Substitutions in a minibinder directed at a CPCC family cysteine-rich protein

The target, a CPCC family cysteine-rich protein from Actinomycetes or possibly one domain of it: MIVPRPPRRPNVIKEINRVTPPYPCPACGHRVFDEPPGCHLICPVCFWEDDGVQLRCPTVAIGANRISLVEAQRNVIAFGACKERVRALVRPPAPREAMDPAWRCIGPSDDFEDLSTVSSTSWPEDWTTLYWWLPTFWRA

The starting design, a minibinder of 83 residues: GVNIMDLSYEELQEMLADADRNTKMAAFIKAAQAYEEALASGDFERYIRARRRLSSFAEAVGDENRQRFYEEYRRRRRERRGQ

The two are predicted to dock like this:
Amino acid sequence: MIVPRPPRRPNVIKEINRVTPPYPCPACGHRVFDEPPGCHLICPVCFWEDDGVQLRCPTVAIGANRISLVEAQRNVIAFGACKERVRALVRPPAPREAMDPAWRCIGPSDDFEDLSTVSSTSWPEDWTTLYWWLPTFWRA
Amino acid sequence: GVNIMDLSYEELQEMLADADRNTKMAAFIKAAQAYEEALASGDFERYIRARRRLSSFAEAVGDENRQRFYEEYRRRRRERRGQ
């Protein structure tokens, strides 16, 4: 007796897991980027540059940001910009740049890679799976 | 011609310190385009080299300039694509 495989529910699962622009800034949560993660656009609200390596490894303080994403999140809470020296370069969010309601700061239970692991492993096919705040987070 | 893509970080900073804004912008935009092409290539080593170079240019030109230069790069890209 052949037991047929049950059909999938493609449309519901696809819609639930789909990330659509504008993409949130990982440092402040505002939906400001019209390009996918790793675009190196600069958030107009907090001045975080969207560096894909720092999204994947939020504790590393390399690149044009010079500080880690974790530190940037703390600074945004403290004074509204990713670091003090750029406070004069930011502005309040525009009406269409609302904070993504699902976004949250990195917490102690979020699991991230070391920088050495990044250089030796492949990247996910969909870089929005680097978003730790979503159920599609690739390390969850 | 000196190929700016071959300069060390210190050499790049020295050259750009004396350059006018348009020269800084042209060099930065070239690095941003190379990064985008490297990202699209799927070649991880090419991506890492292009990312490191873009970051060096971003440091050399400073925060205000890199913000404006990215905006100008994107504006030019939209015009080429008819968007």

The site on the target centers on strand residues His40, Leu41, Ile42, Phe47 and Glu49. Around them lie acidic loop residues (Asp34, Glu35, Asp51), basic ones (Arg66, Lys83, Arg85) and a patch containing Trp123 and Trp127. The binder meets this surface with its second, third and fourth helices. None of these binders has been made or assayed, so every structure and outcome is a computed prediction. Each step applies substitutions to the binder that leads at that point, called the incumbent.

In step 1, Arg77Lys is predicted to bind worse than the starting design, which remains the incumbent. Arg77, on helix 4, forms a salt bridge with target Glu35, whereas lysine finds no lasting partner. Binder Leu39 and Tyr47 also lose target Trp127, although new salt bridges form elsewhere. The charge is unchanged, so arginine's reach and broad guanidinium group may be what matters.

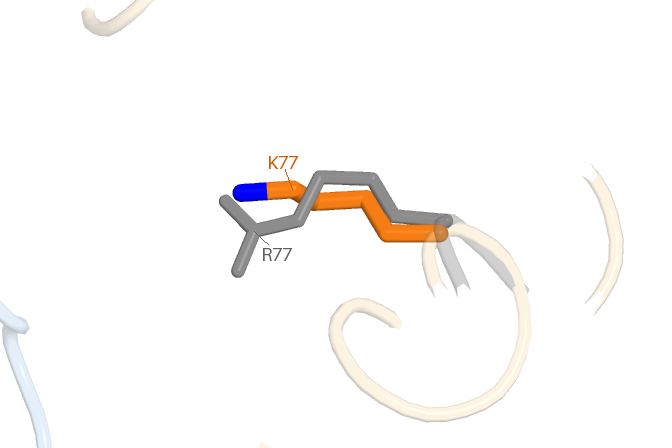
Arg77Lys, with the old binder laid onto the new pose and no target residue near enough to draw; close-ups show old side chains in gray, new ones in orange and target residues in blue. Dashes in these pictures mark polar contacts in a single prediction; the description keeps to bonds found in a majority of the models.

In step 2, Tyr47Glu is predicted to be severely damaging and is discarded. Tyr47, on helix 3, rests against target Val53 and Trp127, and the variant cannot be placed reliably on the target. A carboxylate is probably a poor replacement for an aromatic ring beside these nonpolar groups.

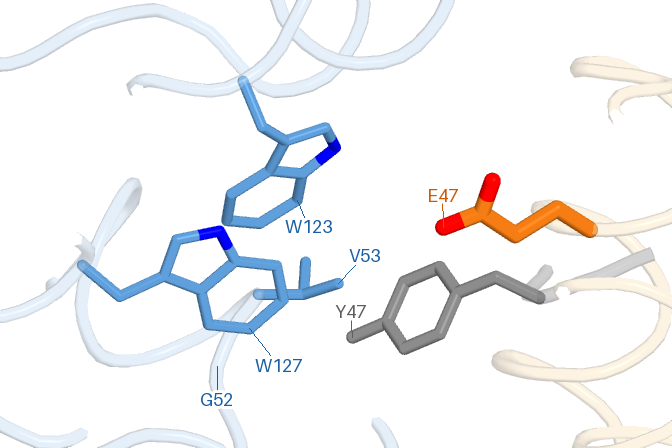
Tyr47Glu, laid onto the earlier pose, with target Gly52, Val53, Trp123 and Trp127.

In step 3, Tyr70Arg is far superior by the score and becomes the incumbent. The tyrosine, on helix 4, contacts target His40 and Ile42 and hydrogen bonds to Glu49. Arginine turns that bond into a salt bridge, adds a hydrogen bond to the backbone of target His40, and lies along His40 and Leu41. A long cation apparently suits a strand that offers both an acid and an accessible backbone.

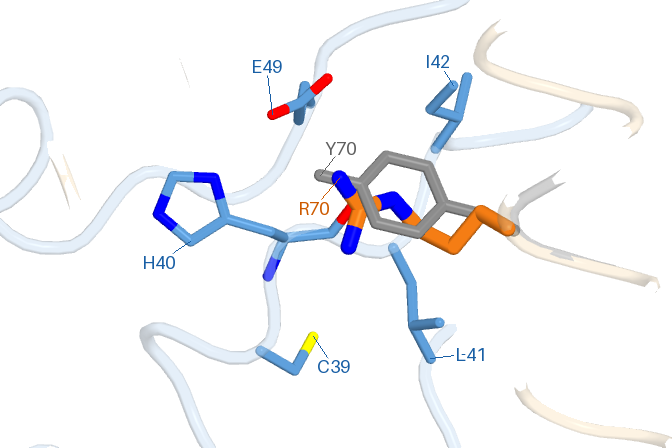
Tyr70Arg with target Cys39, His40, Leu41, Ile42 and Glu49.

In step 4, Gln13Tyr + Tyr35Gln + Leu39Trp + Arg74Tyr is predicted to be tolerated, without displacing the incumbent. On helix 2, Trp39 adds target Trp123 to the existing Trp127 contact, but Gln35 loses the hydrogen bond to target Gly38 and only grazes His40. Tyr74 trades salt bridges with target Asp34 and Glu35 for packing against Glu35 and Cys39. Position 13 stays off the interface. The pose shifts, and gains and losses may cancel.

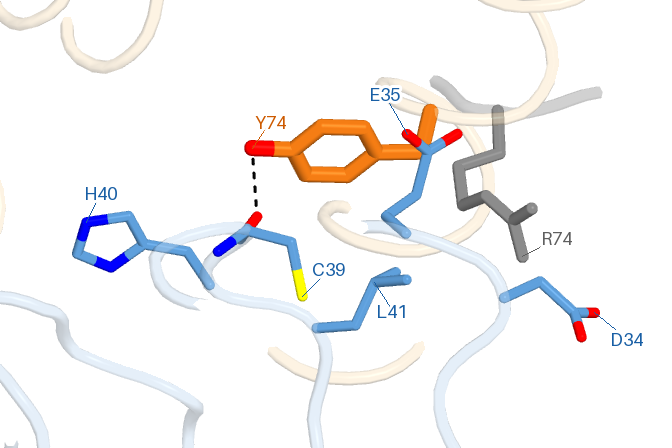
Arg74Tyr with target Asp34, Glu35, Cys39, His40 and Leu41.

In step 5, Glu64Arg is predicted to destabilize the complex greatly and is dropped. Glu64, on helix 4, leans on target Leu89, which arginine hardly reaches. Binder Arg66 also loses target Phe47, and binder Arg70 loses Leu41. Reversing the charge near target Lys83 and Arg85 may unsettle this end of the helix, though no direct repulsion involving Arg64 is seen.

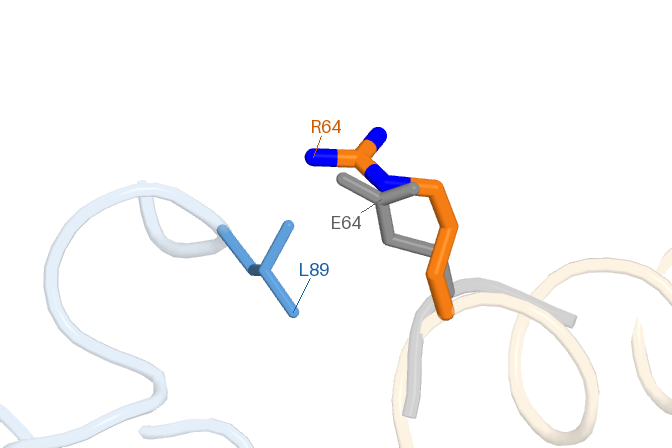
Glu64Arg with target Leu89.

In step 6, Tyr47Phe + Glu59Gln + Arg66Phe + Arg70Tyr is far inferior by the score and is not kept. No dependable pose emerges. In the incumbent, binder Arg66 lies across target Ile42, Phe47 and Ala64 and shares Glu49 with Arg70, so the variant removes both of these salt bridges. It also alters the residues facing target Trp127 and the Gly63 loop, and the loss cannot be assigned to one substitution.

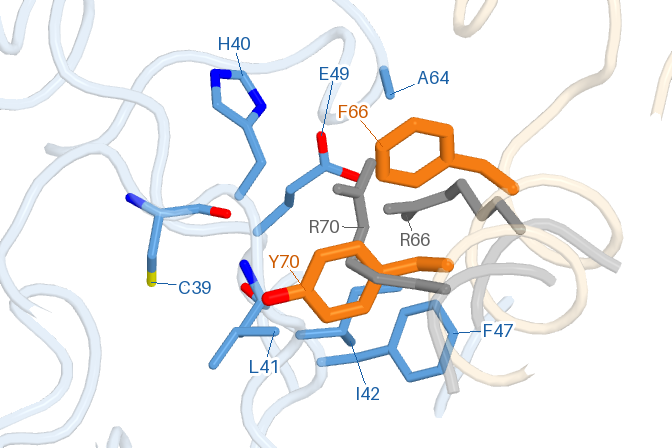
Arg66Phe + Arg70Tyr, laid onto the earlier pose, with target His40, Ile42, Phe47, Glu49 and Ala64.

In step 7, Phe44Arg + Arg66Phe + Arg70Tyr + Glu72Arg is about level by the score, and the incumbent stands. The binder adopts a different pose. Position 44, on helix 3, leaves target Ser119 and Trp123 for Phe47 and Leu89, hydrogen bonding to the Leu89 backbone. Phe66 meets target Gly63 and Ala64, Tyr70 meets target Arg66, and position 72 remains unengaged. The tie therefore says little about whether the original pose can spare its arginines.

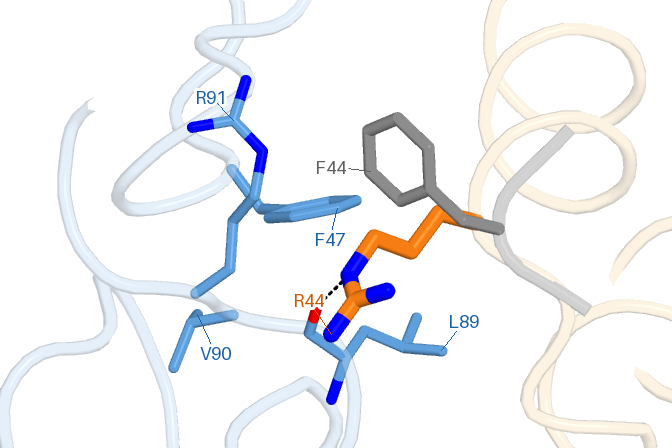
Phe44Arg, with the old binder laid onto the new pose, beside target Phe47, Leu89, Val90 and Arg91.

In step 8, Phe44Glu + Tyr47Phe + Arg66Phe + Arg70Tyr is predicted to bind much worse and is set aside. Its placement is uncertain. Both arginines facing target Glu49 are again gone, and an acid replaces the ring beside target Trp123. Without Arg44, the alternative arrangement of step 7 may also be unavailable.

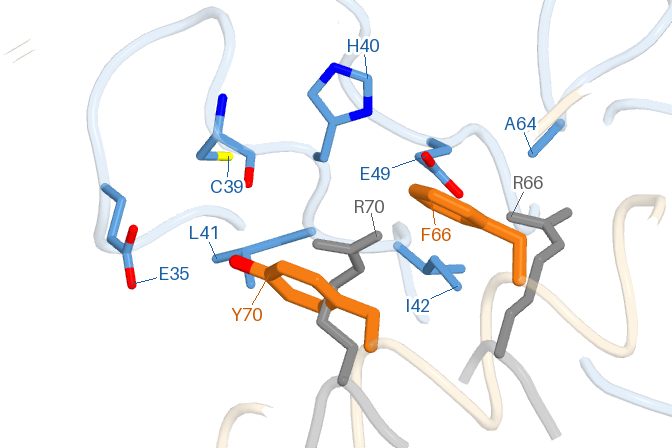
Arg70Tyr + Arg66Phe, laid onto the earlier pose, with target His40, Leu41, Ile42, Glu49 and Ala64.

In step 9, Leu54Lys + Ala58Lys + Arg66Leu + Arg77Ser is predicted to be highly damaging and is not retained. The model finds no convincing way to dock it. Lysines replace small or nonpolar helix 3 residues beside target His40 and Ala64, while helix 4 gives up salt bridges to target Glu49 and Glu35. Crowding by the lysines and lost charge pairing are both plausible causes.

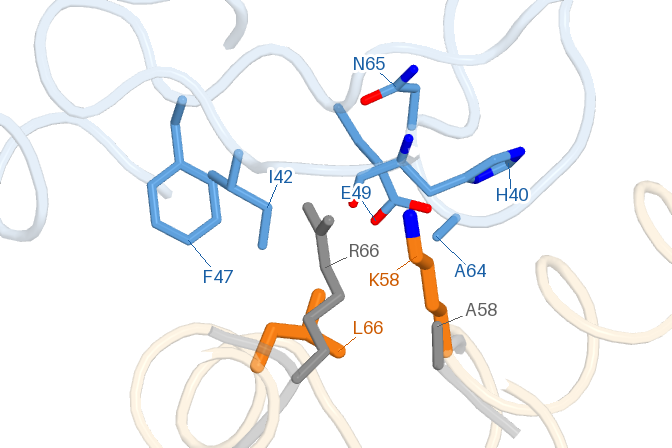
Arg66Leu + Ala58Lys, laid onto the earlier pose, with target Ile42, Phe47, Glu49, Ala64 and Asn65.

In step 10, Phe44Glu + Arg46Ala + Asp63Pro + Arg66Phe is predicted to destabilize the complex sharply, leaving the incumbent in place. The binder docks differently. Asp63, on helix 4, had paired with target Arg85 and touched Phe47 and Val86; proline meets Ile42, Pro44 and Phe47 but cannot form a salt bridge. Phe66 keeps only target Ile42, Glu44 loses contact, and position 46 has none before or after. Nonpolar contact seems not to repay these losses.

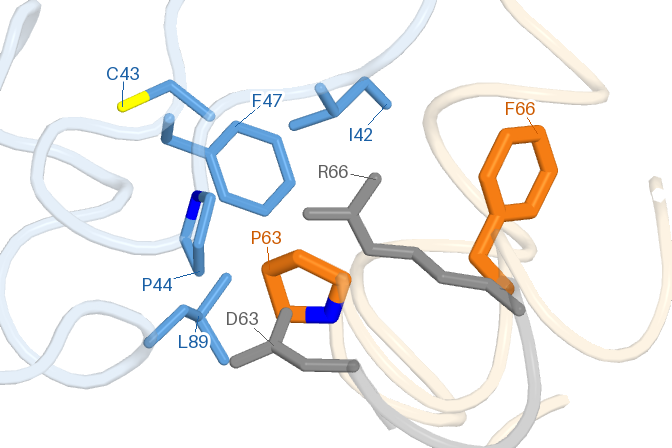
Asp63Pro + Arg66Phe, with the old binder laid onto the new pose, beside target Ile42, Pro44, Phe47 and Leu89.

In step 11, Leu54Ile + Glu59Pro + Arg70Asp + Arg77Tyr is markedly inferior by the score and is discarded. No pose is well supported. Asp70 would put a negative charge beside target Glu49, and Tyr77 cannot form the salt bridge with target Glu35. Proline and β-branched isoleucine could also weaken helix 3 where it meets the target's Gly63 loop and His40.

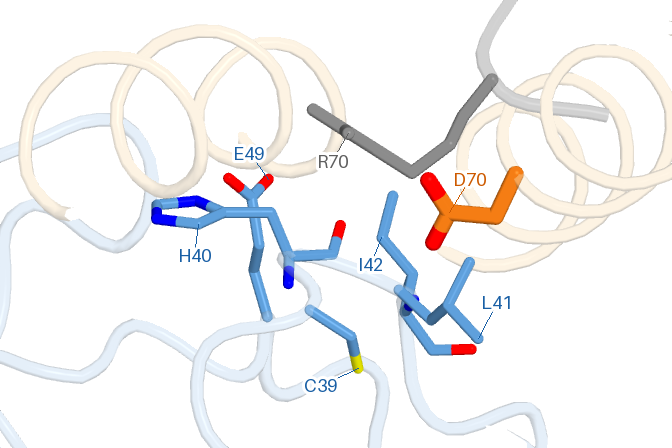
Arg70Asp, laid onto the earlier pose, with target Cys39, His40, Leu41, Ile42 and Glu49.

In step 12, Phe44Gln + Arg53Val + Asp63Glu + Arg74Val is predicted to bind far worse and is dropped. The binder moves to another pose, where Gln44 merely brushes target Gly80 and Pro92, and Glu63 brushes Pro135. Neither valine engages the target. The salt bridges from positions 63 and 74 disappear, but the contacts do not reveal which substitution triggers the move.

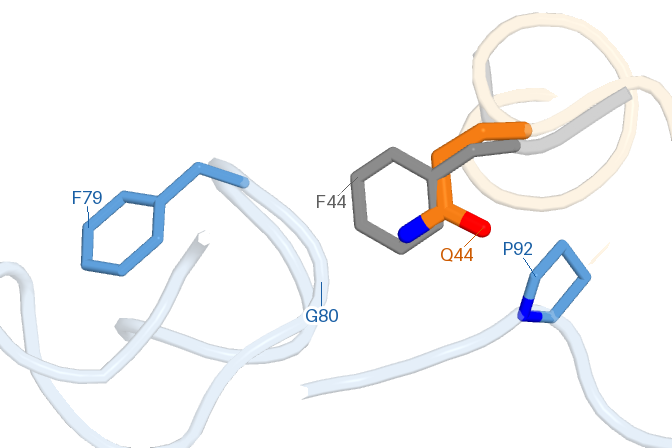
Phe44Gln, with the old binder laid onto the new pose, beside target Phe79, Gly80 and Pro92.

In step 13, Tyr35Phe + Phe44Leu + Tyr47Lys + Arg77Glu is predicted to be very damaging, and the incumbent is unchanged. The bound arrangement is unresolved. Phe35 lacks the hydroxyl for bonding to target Gly38, both rings facing target Trp123 and Trp127 are removed, and Glu77 would face the like charge of target Glu35. A charge at position 47 may be poorly accommodated, as in step 2.

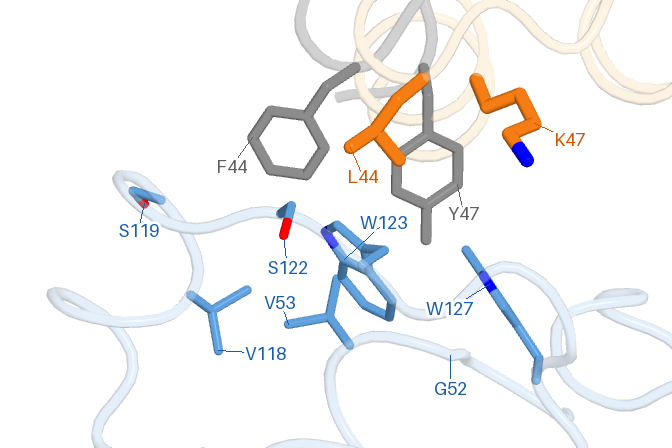
Phe44Leu + Tyr47Lys with target Val53, Val118, Ser119, Trp123 and Trp127.

In step 14, Tyr35Leu is predicted to be tolerated, though it is not adopted. Leucine keeps the contact with target His40 but loses the hydrogen bond to the Gly38 backbone. Binder Tyr47 gains hydrogen bonds to target His40 and the Gly52 backbone, while binder Arg66 loses Phe47. The hydroxyl at position 35 thus appears dispensable, perhaps because Tyr47 compensates.

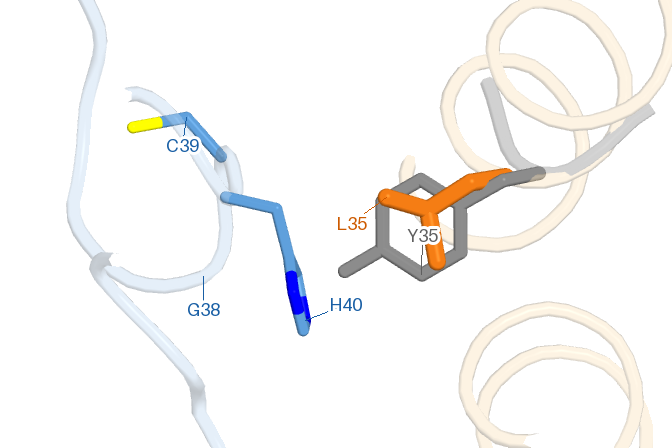
Tyr35Leu with target Gly38, Cys39 and His40.

In step 15, Phe44Gln is predicted to bind about as well as the incumbent, which is retained. Glutamine gives up target Trp123 but stays against Ser119 and hydrogen bonds to it. The pose shifts, bringing binder Leu39 to target Val53 and Trp123 and taking binder Tyr47 off Trp127. This polar edge seems to accept an amide in place of a ring, so Gln44 alone does not account for step 12.

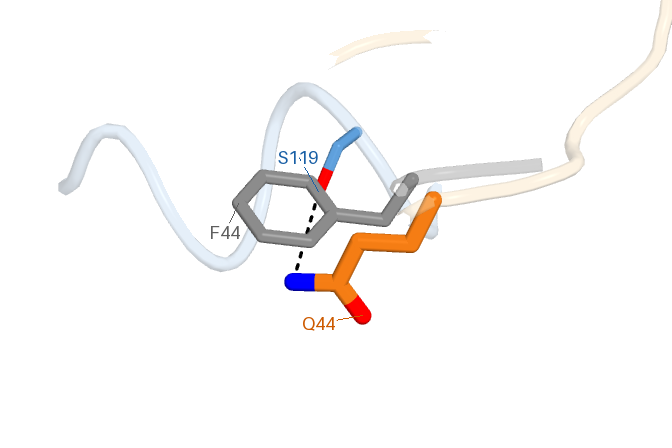
Phe44Gln, with the old binder laid onto the new pose, beside target Ser119.

In step 16, Tyr35Lys + Phe44Leu + Glu59Ile + Glu64Asp is far inferior by the score and is set aside. Contact thins at each position. Lys35 only skims target Gly38 and His40, Leu44 keeps Ser119 but not Trp123, Ile59 keeps target Arg66 but not Gly63 or Ala64, and the shorter Asp64 scarcely reaches Leu89. Binder Tyr47 and Leu54 also lose their partners, suggesting an accumulation of small losses.

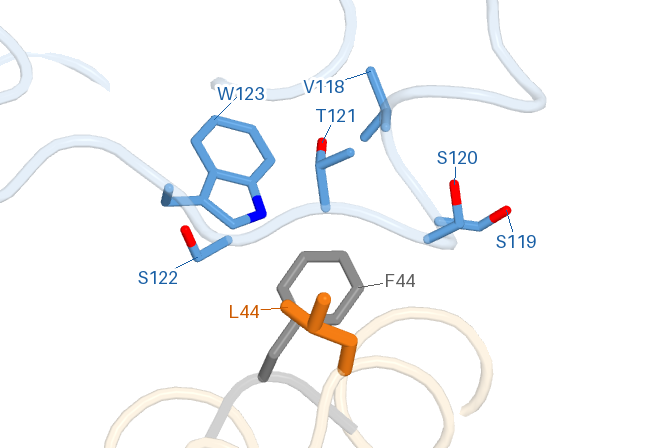
Phe44Leu with target Val118, Ser119, Thr121 and Trp123.

In step 17, Leu39Lys is predicted to bind worse and is not kept. Lysine preserves leucine's contact with target Trp127 and adds a hydrogen bond to the Pro37 backbone, while binder Arg51 gains target Ile62. These contacts do not explain the decline.

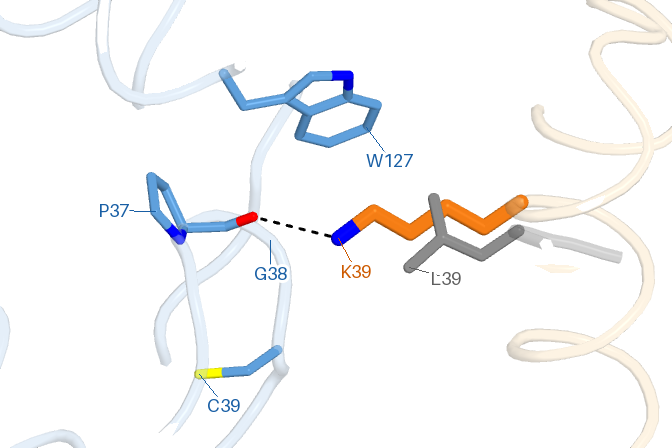
Leu39Lys with target Pro37, Gly38, Cys39 and Trp127.

In step 18, Tyr47Trp + Glu64Met + Gln67Phe + Arg70Glu is predicted to destabilize the complex severely and is discarded. The variant has no trustworthy pose. Glu70 replaces the salt bridge to target Glu49 with a likely repulsion, as Asp70 does in step 11. The larger rings facing target Trp127 and Phe47, and the lost acid near Leu89, may also contribute.

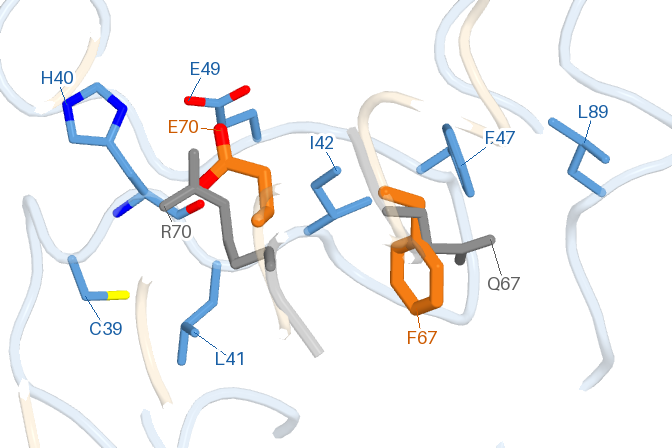
Arg70Glu + Gln67Phe with target His40, Leu41, Ile42, Phe47 and Glu49.

In step 19, Leu39Lys + Phe44Gln + Gln67Leu + Arg74Val is predicted to be advantageous and becomes the incumbent. Lys39 bonds to the backbone of target Pro37 and lies against Gly38 and Trp127. Gln44 replaces ring packing with hydrogen bonds to the backbone of target Val118, Ser119 and Thr121. Leu67, on helix 4, covers target Ile42 as well as Phe47, while Val74 surrenders its salt bridges and only grazes Leu41. Binder Tyr47 gains target Trp123, and Asp63 gains Lys83. Since Lys39 alone is unfavorable and Gln44 alone is neutral, the gain may come from the other substitutions or from the combination; leucine's nonpolar fit is a plausible but unisolated cause.

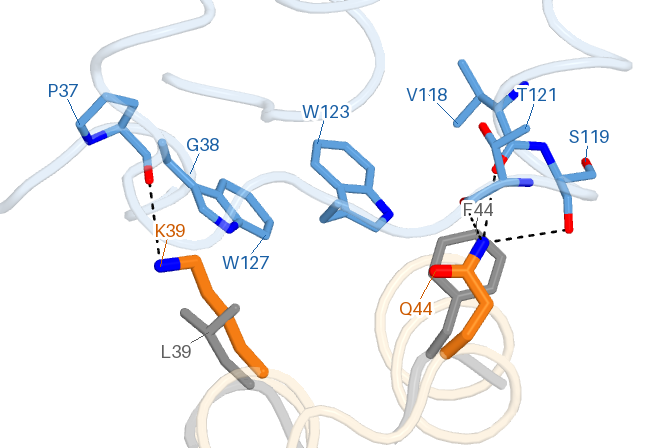
Phe44Gln + Leu39Lys with target Pro37, Gly38, Val118, Ser119, Thr121, Trp123 and Trp127.

The best design overall carries Leu39Lys + Phe44Gln + Gln67Leu + Tyr70Arg + Arg74Val. It is predicted to bind far better than the start, with a confidently modelled interface.

Its sequence: GVNIMDLSYEELQEMLADADRNTKMAAFIKAAQAYEEAKASGDQERYIRARRRLSSFAEAVGDENRLRFREEYVRRRRERRGQ

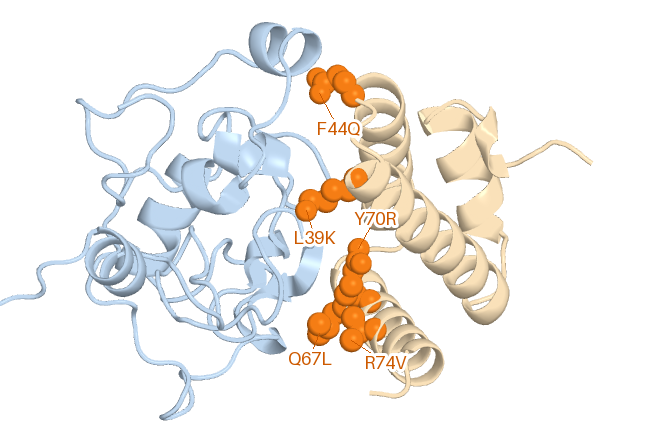
The whole final complex, with the target in pale blue, the binder in pale orange and side chains that differ from the start as orange spheres.

The predictions favor a binder whose helix 4 follows the target's strands with long, basic side chains. Arginine at position 70 has the clearest support; in the best design it holds the His40 backbone and lies along His40 and Leu41, while binder Arg66 supplies the salt bridge to Glu49. Binder Arg77 pairs with target Glu35, Asp63 with target Lys83 and Arg85, and Arg51 with target Asp51. Nonpolar contact comes from binder Tyr47 at the two tryptophans, Leu54 at His40, and Leu67 at Ile42 and Phe47.

The edges appear more permissive. Position 35 accepts tyrosine or leucine against target His40, and position 44 accepts phenylalanine or a glutamine that bonds to the segment around target Ser119. Lys39 and Val74 are supported only in combination. The predictions disfavor glutamate at 47, arginine at 64 and lysine at 77. With less certainty, because the evidence comes from grouped substitutions, they also disfavor acids at 44, 70 or 77, prolines at 59 or 63, and removal of binder Arg66.